Scientist: The target is a predicted transcription regulator of the Lrp/AsnC family, possibly one domain of it: MVTAFILMVTAAGKEREVMEKLLAMPEVKEAYVVYGEYDLVVKVETETLKDLDQFITEKIRRMPEIQMTSTMIAI

The starting binder is this nanobody: QVQLAETGGGLVQPGGARTLSCAASESIFRTYTMGWYRQAPGKPRELVAEITTDGSTKYGDSLKGRFTISRDNAANTVNLQMNNLAPEDTALYYCNANYREGLYAREYWGQGTQVTVSS

Backbone model:
Amino acid sequence: MVTAFILMVTAAGKEREVMEKLLAMPEVKEAYVVYGEYDLVVKVETETLKDLDQFITEKIRRMPEIQMTSTMIAI
Amino acid sequence: QVQLAETGGGLVQPGGARTLSCAASESIFRTYTMGWYRQAPGKPRELVAEITTDGSTKYGDSLKGRFTISRDNAANTVNLQMNNLAPEDTALYYCNANYREGLYAREYWGQGTQVTVSS
């Protein structure tokens, strides 16, 4: 089990739309719109690191409203 | 703040060619895998091409060998040469930079440049 926190910057005004789309994904356990340098904090869980990389490439990169991410994998 | 800047989009006739360029800071260009994605209306964003810092390339499955990605180290740009353009190539083209080190990763997207192929 791999736990990661993904900080995101979205297009202006798209924060809640992106959060709702993410929460519909089985890998996403929590998502919050936040104030500050980032717009969202997202907690994801996958079985393996390979599955996390696949989640990022197959789901996150497909969303044009996401402009920047920083991913931190929990130890 | 804009980290990646795309140029080169516009209107092109079927069968035409176009080069897109993505400018990045020297630090991003030297350390990140760089690439191009596109989003056609009503479709998810898809990989077009990517190129690693050492020059290895990967292309999306749907491109029919018509597109070439390259690095210009003098200009700190990643270029996409698109040939024999067709209406299905109409899309917003995004520059991407991604980096992975251990348990940390970072990814940037440009704002996109529109390519429109019309008769």

Where do they meet?

Colleague: The nanobody's CDR3 loop pairs, backbone to backbone, with the target strand running from Gln67 to Ile73. Beside that strand, the target presents Asp53, Arg61 and Arg62 on helical segments and Pro64 on a loop, and the nanobody's framework helps cover this patch. Numbering is sequential along each chain and follows no antibody scheme. All structures and binding effects here come from computation rather than measurement.

Scientist: Each variant is compared with the best design so far, the parent sequence. What does R100I do?

Colleague: It is predicted to weaken binding. Arg100 in CDR3 forms a salt bridge with target Asp53, whereas uncharged isoleucine finds no lasting contact. Framework Arg45 also loses its backbone hydrogen bond to target Arg62. The missing charge pair is the likeliest cause.

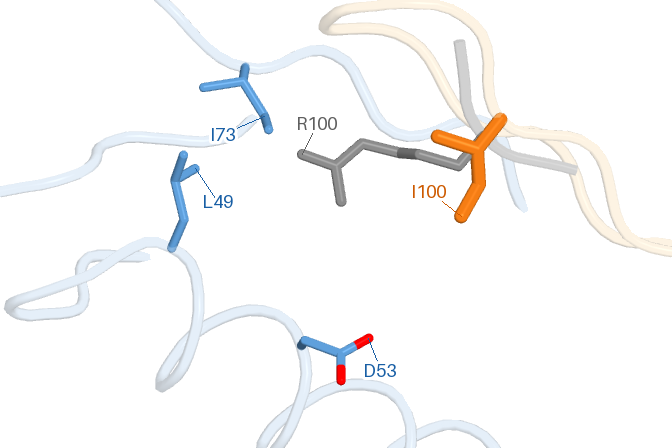
R100I near target Leu49, Asp53 and Ile73, with the old side chain gray, the new one orange and target residues blue. In every panel, a dashed line is a polar contact in that particular model; the text counts only contacts that most of the models share.

Scientist: What about N98E, also in CDR3?

Colleague: That variant is expected to be a much weaker binder. Asn98 only grazes target Arg61, while glutamate forms a salt bridge with it, and binder Arg106 gains a hydrogen bond to target Tyr38. However, framework Gln39 leaves target Pro64, and Arg45 loses its packing and backbone bond with target Arg62. The new charge pair may come at the expense of the framework's fit.

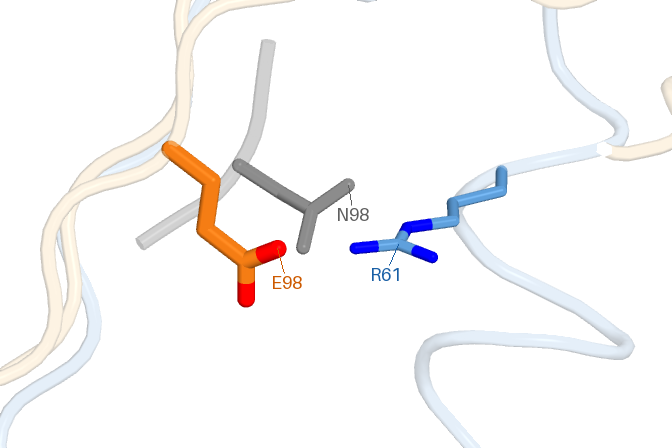
N98E beside target Arg61.

Scientist: How does L103G fare?

Colleague: It underperforms in silico. Leu103 in CDR3 makes a backbone hydrogen bond to target Ile73 and rests its side chain against Ile73 and Ile75. Glycine keeps the bond but cannot cover those isoleucines, which suggests that the hydrophobic contact matters.

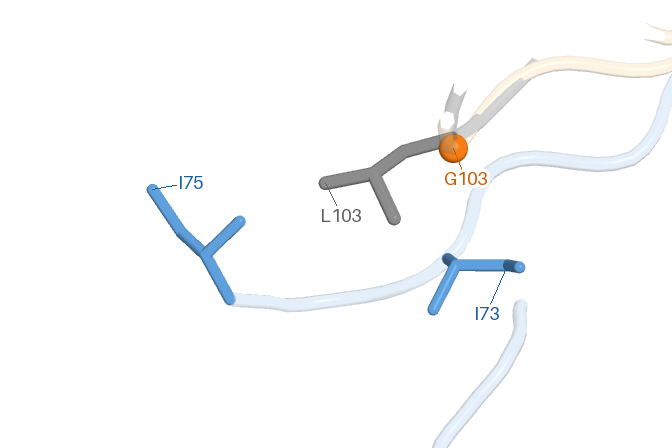
L103G beside target Ile73 and Ile75.

Scientist: And R106G, further along the loop?

Colleague: Weaker binding is predicted. Binder Arg106 lies against target Met68, while glycine merely brushes target Thr69 and Ser70. Lost packing may contribute, as may glycine's flexibility, which makes an ordered strand more costly to form.

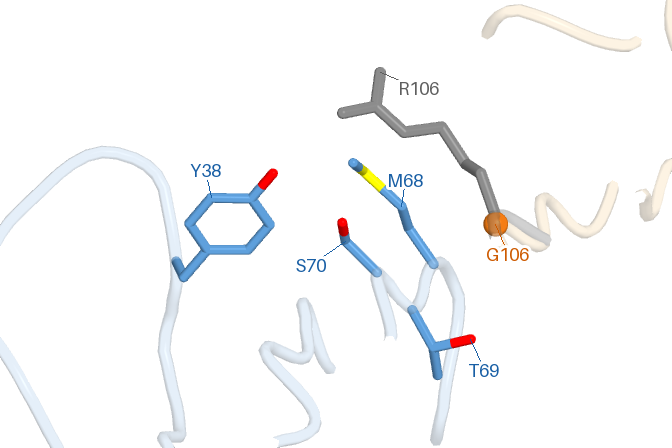
R106G with target Tyr38, Met68, Thr69 and Ser70.

Scientist: What happens with N98E+Y104E?

Colleague: The pair is predicted to weaken binding greatly. In the parent sequence, Asn98 lightly touches target Arg61, and Tyr104 skims target Ser70, Thr71 and Met72. The variant has no reliable placement on the target, so its contacts cannot be read. N98E is already very costly alone, leaving the role of Y104E unclear.

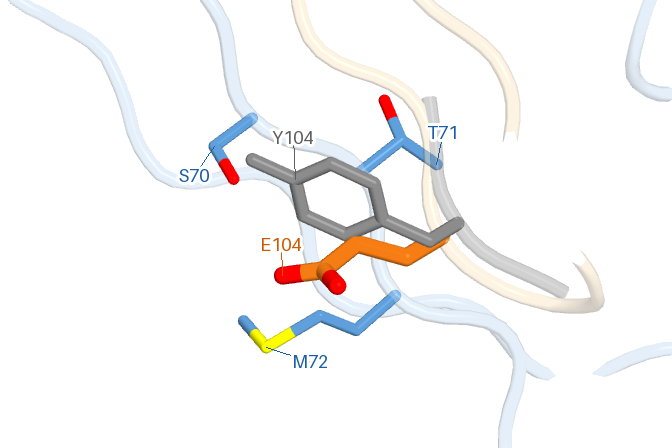
Y104E with target Ser70, Thr71 and Met72.

Scientist: What does A105V do?

Colleague: It underperforms by a wide margin in silico. Ala105 sits in the middle of the paired CDR3 stretch, its backbone bonded to target Thr71. With valine, the complex cannot be modelled with confidence. The branched side chain may be hard to accommodate there, though that is only an inference.

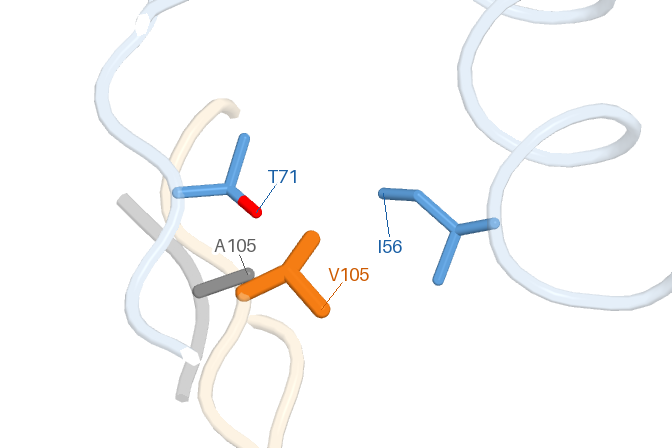
A105V near target Ile56 and Thr71.

Scientist: And the combination R100S+E107S?

Colleague: A far weaker binder is expected. These CDR3 residues both form salt bridges, Arg100 with target Asp53 and Glu107 with target Arg61. Short, neutral serines can replace neither charge, and no dependable binding arrangement emerges. Losing both bridges is a plausible cause, but this variant cannot separate their shares.

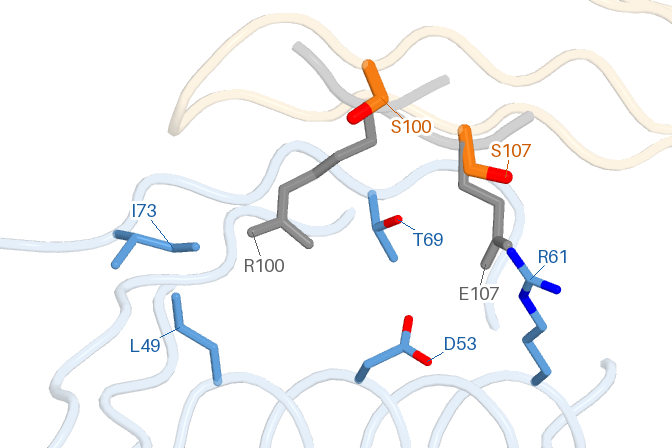
R100S+E107S with target Leu49, Asp53, Arg61, Thr69 and Ile73.

Scientist: How does Y104L compare?

Colleague: Predicted binding is essentially unchanged, so the parent sequence stays. Binder Tyr104 has only glancing contact with target Ser70, Thr71 and Met72, and leucine is similarly loose against Ser70 and Thr71. The aromatic ring seems to contribute little here.

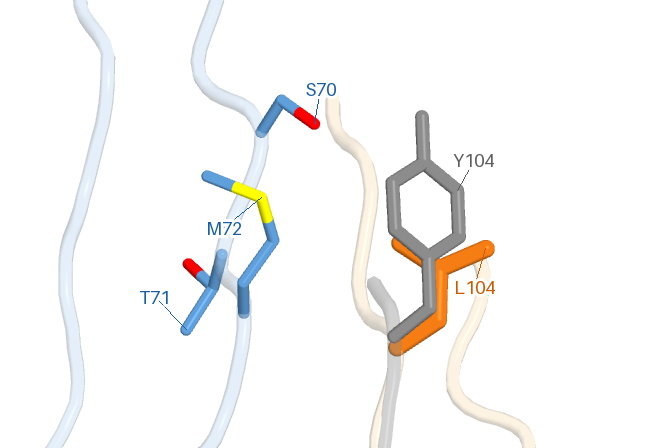
Y104L beside target Ser70, Thr71 and Met72.

Scientist: What about A105N?

Colleague: It is predicted to weaken binding sharply. Where alanine pairs with the backbone of target Thr71, the asparagine variant yields no trustworthy complex. A larger, polar group may be awkward near hydrophobic target Ile56, but there are no contacts to confirm this.

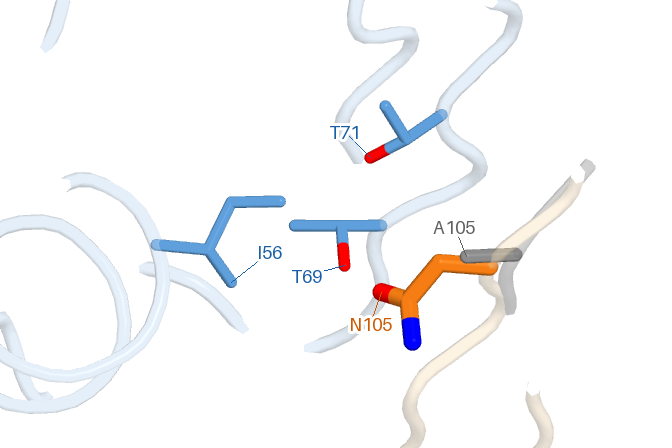
A105N near target Ile56, Thr69 and Thr71.

Scientist: What does R106E do?

Colleague: It outperforms in silico and becomes the parent sequence. The binder gives up arginine's packing against target Met68, and glutamate only grazes target Thr69 and Ser70, so the contacts do not explain the gain. Glycine loses the same packing with the opposite outcome, which suggests that charge or backbone stiffness matters more here than touching Met68.

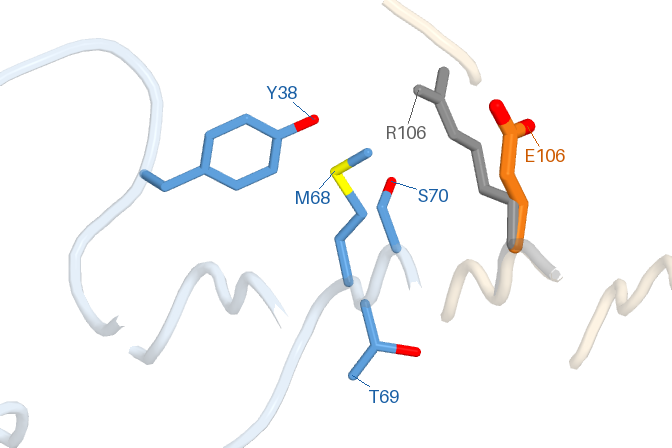
R106E with target Tyr38, Met68, Thr69 and Ser70.

Scientist: With Glu106 carried forward, how does A105L fare?

Colleague: The variant is expected to be a weaker binder. Leucine keeps alanine's backbone bond to target Thr71 and adds packing against Thr71 and Ile73. The contacts alone do not account for the decline; perhaps fitting in the extra bulk costs more than the packing returns.

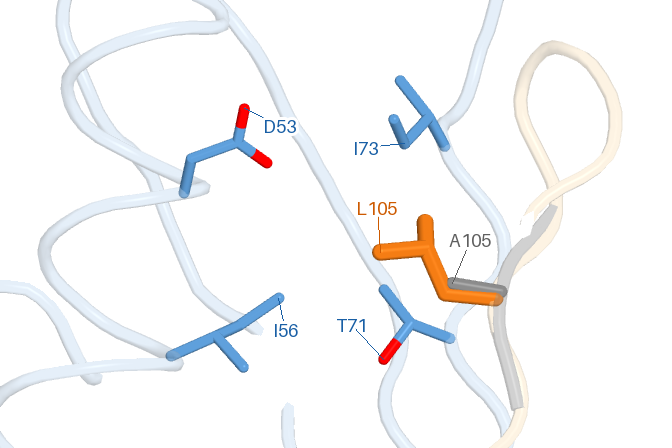
A105L among target Asp53, Ile56, Thr71 and Ile73.

Scientist: And A105Q?

Colleague: Much weaker binding is predicted. Glutamine retains the backbone bond to target Thr71 and adds another hydrogen bond to that residue. Stripping water from its amide may outweigh that bond. Valine, asparagine, leucine and glutamine all trail alanine, suggesting that a small side chain suits this position, although the penalty does not simply follow size.

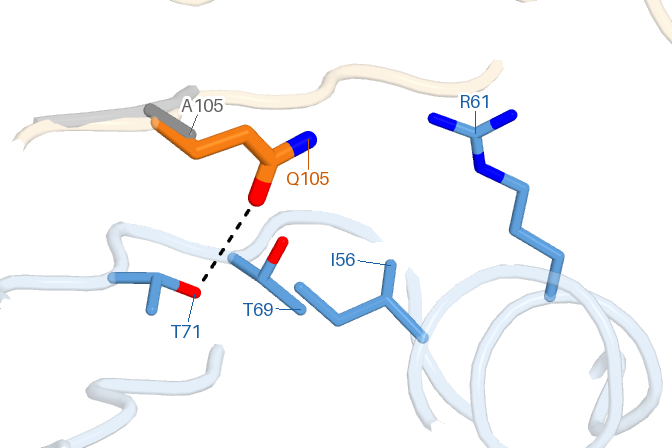
A105Q among target Ile56, Arg61, Thr69 and Thr71.

Scientist: What happens with E50K+Y108H?

Colleague: It underperforms heavily in silico. Glu50 in CDR2 just reaches target Arg61, while lysine makes no consistent contact. In CDR3, histidine lies against target Met68 as Tyr108 does. Framework Arg45 also loses its backbone bond to target Arg62. A positive charge near Arg61 could be unfavorable, but neither mutation is tested alone.

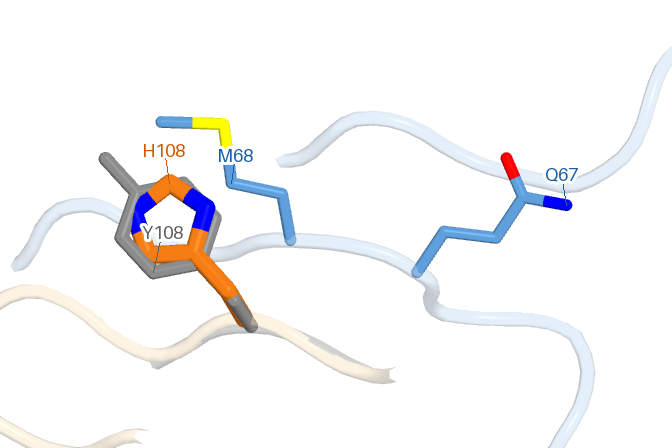
Y108H beside target Gln67 and Met68.

Scientist: How about Y104T?

Colleague: It performs about the same in silico and is not kept. In the current parent sequence, Tyr104 rests against target Ser70 and Met72. Threonine only skims target Thr71, but binder Glu106 now settles against Ser70, possibly making up for the lost ring.

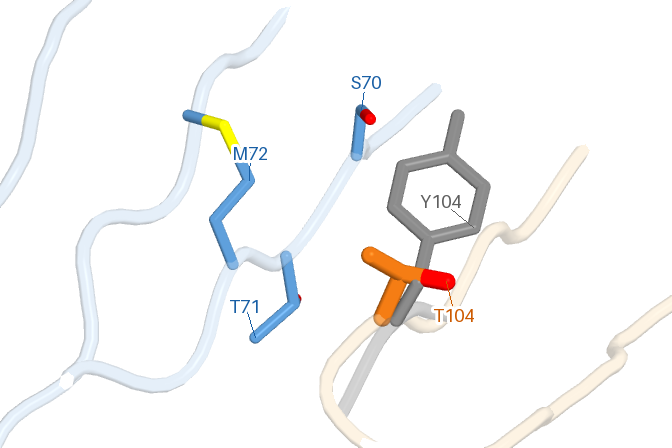
Y104T beside target Ser70, Thr71 and Met72.

Scientist: What does E107D do?

Colleague: It is predicted to strengthen binding and joins the parent sequence. Aspartate preserves glutamate's packing and salt bridge with target Arg61, along with the backbone bond to target Thr69. Binder Asn98 now also packs against Arg61. Being one methylene shorter, the acid may hold that arginine in a snugger arrangement.

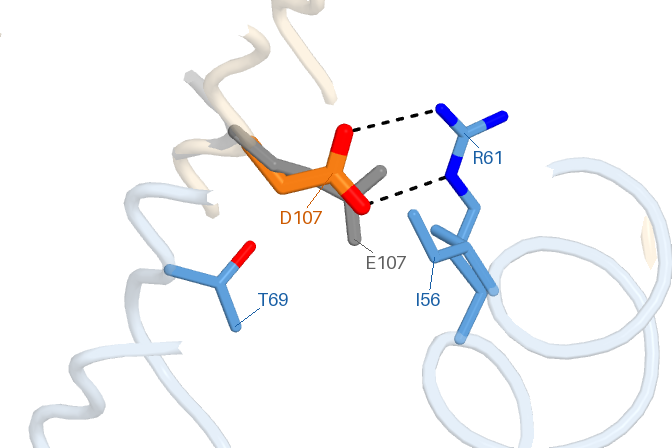
E107D with target Ile56, Arg61 and Thr69.

Scientist: And Y104F on that background?

Colleague: Predicted binding holds level, and tyrosine stays. Here binder Tyr104 hydrogen-bonds to target Ser70 and leans on Met72. Phenylalanine, lacking the hydroxyl, keeps only the Met72 contact. The hydrogen bond appears to be worth little, perhaps because water can replace it.

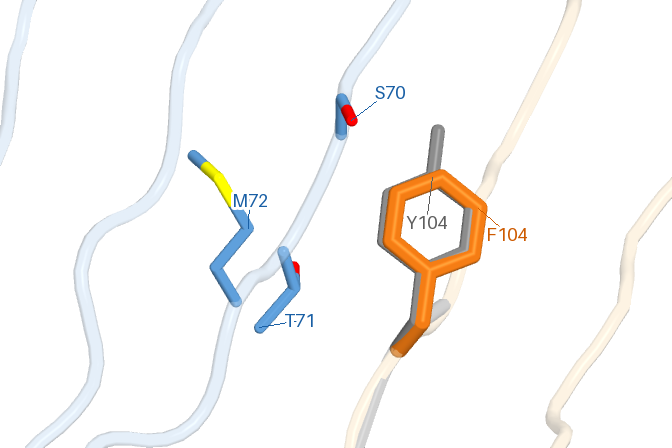
Y104F beside target Ser70, Thr71 and Met72.

Scientist: What about Y99L+G102E?

Colleague: This variant is expected to be a stronger binder, and both CDR3 mutations are kept. Neither tyrosine nor leucine at 99 has a persistent target contact, and glutamate at 102, like glycine, only brushes target Ile73. Binder Arg100, however, gains packing against its partner, target Asp53. A change in loop shape could be responsible, but neither mutation can be credited individually.

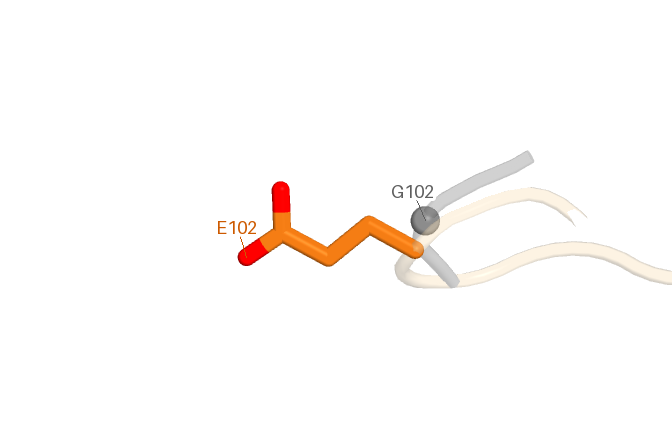
G102E, with no target residue close enough to be drawn.

Scientist: How does D107T fare?

Colleague: It is predicted to weaken binding severely. Threonine keeps the backbone bond to target Thr69 but loses aspartate's salt bridge and packing with target Arg61. Binder Arg100 also stops packing against target Asp53. Since both acids engage Arg61 and threonine does not, negative charge appears central at this position.

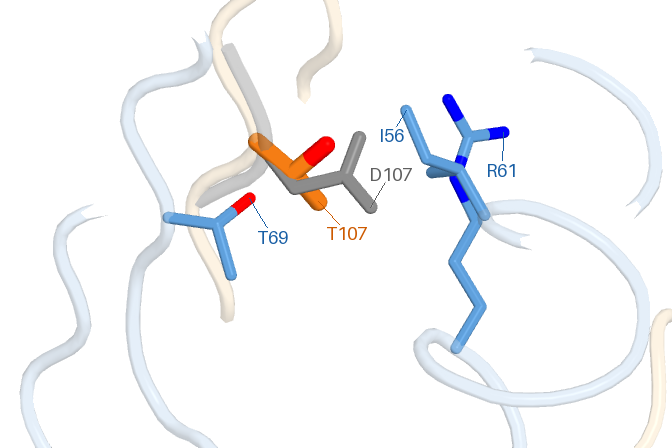
D107T with target Ile56, Arg61 and Thr69.

Scientist: Which design is best overall?

Colleague: The one carrying Y99L+G102E+R106E+E107D. It is expected to be a much stronger binder than the starting nanobody, and its interface is modelled with confidence. Its sequence is: QVQLAETGGGLVQPGGARTLSCAASESIFRTYTMGWYRQAPGKPRELVAEITTDGSTKYGDSLKGRFTISRDNAANTVNLQMNNLAPEDTALYYCNANLREELYAEDYWGQGTQVTVSS

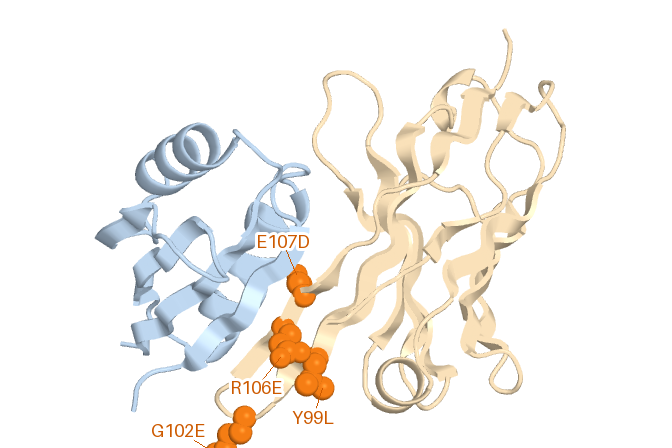
The whole final complex, with the target pale blue, the binder pale orange and the side chains that differ from the start as orange spheres.

Scientist: So what does this target want from a binder?

Colleague: The predictions favor a CDR3 that pairs with the target strand, through the backbones of binder residues 103, 105, 107 and 109. Along it, they favor hydrophobic Leu103 against target Ile73 and Ile75, a small alanine at 105, and an acid at 107, preferably aspartate, for target Arg61. Binder Arg100 supplies the positive charge for target Asp53.

In the final model, binder Tyr37, Asn98 and Trp109 also surround target Arg61, Arg45 and Gln39 hold the target's stretch around Pro64, and Tyr108 covers target Met68. Binder position 104 accepts leucine, threonine or phenylalanine. Glutamate at 106 and the pair Leu99 and Glu102 are favored despite little direct contact.

The predictions argue against removing either salt bridge, enlarging Ala105, putting glycine at 103 or 106, or introducing N98E or E50K+Y108H. An added contact is not sufficient reason to keep a mutation, since several variants gain one and still underperform in silico.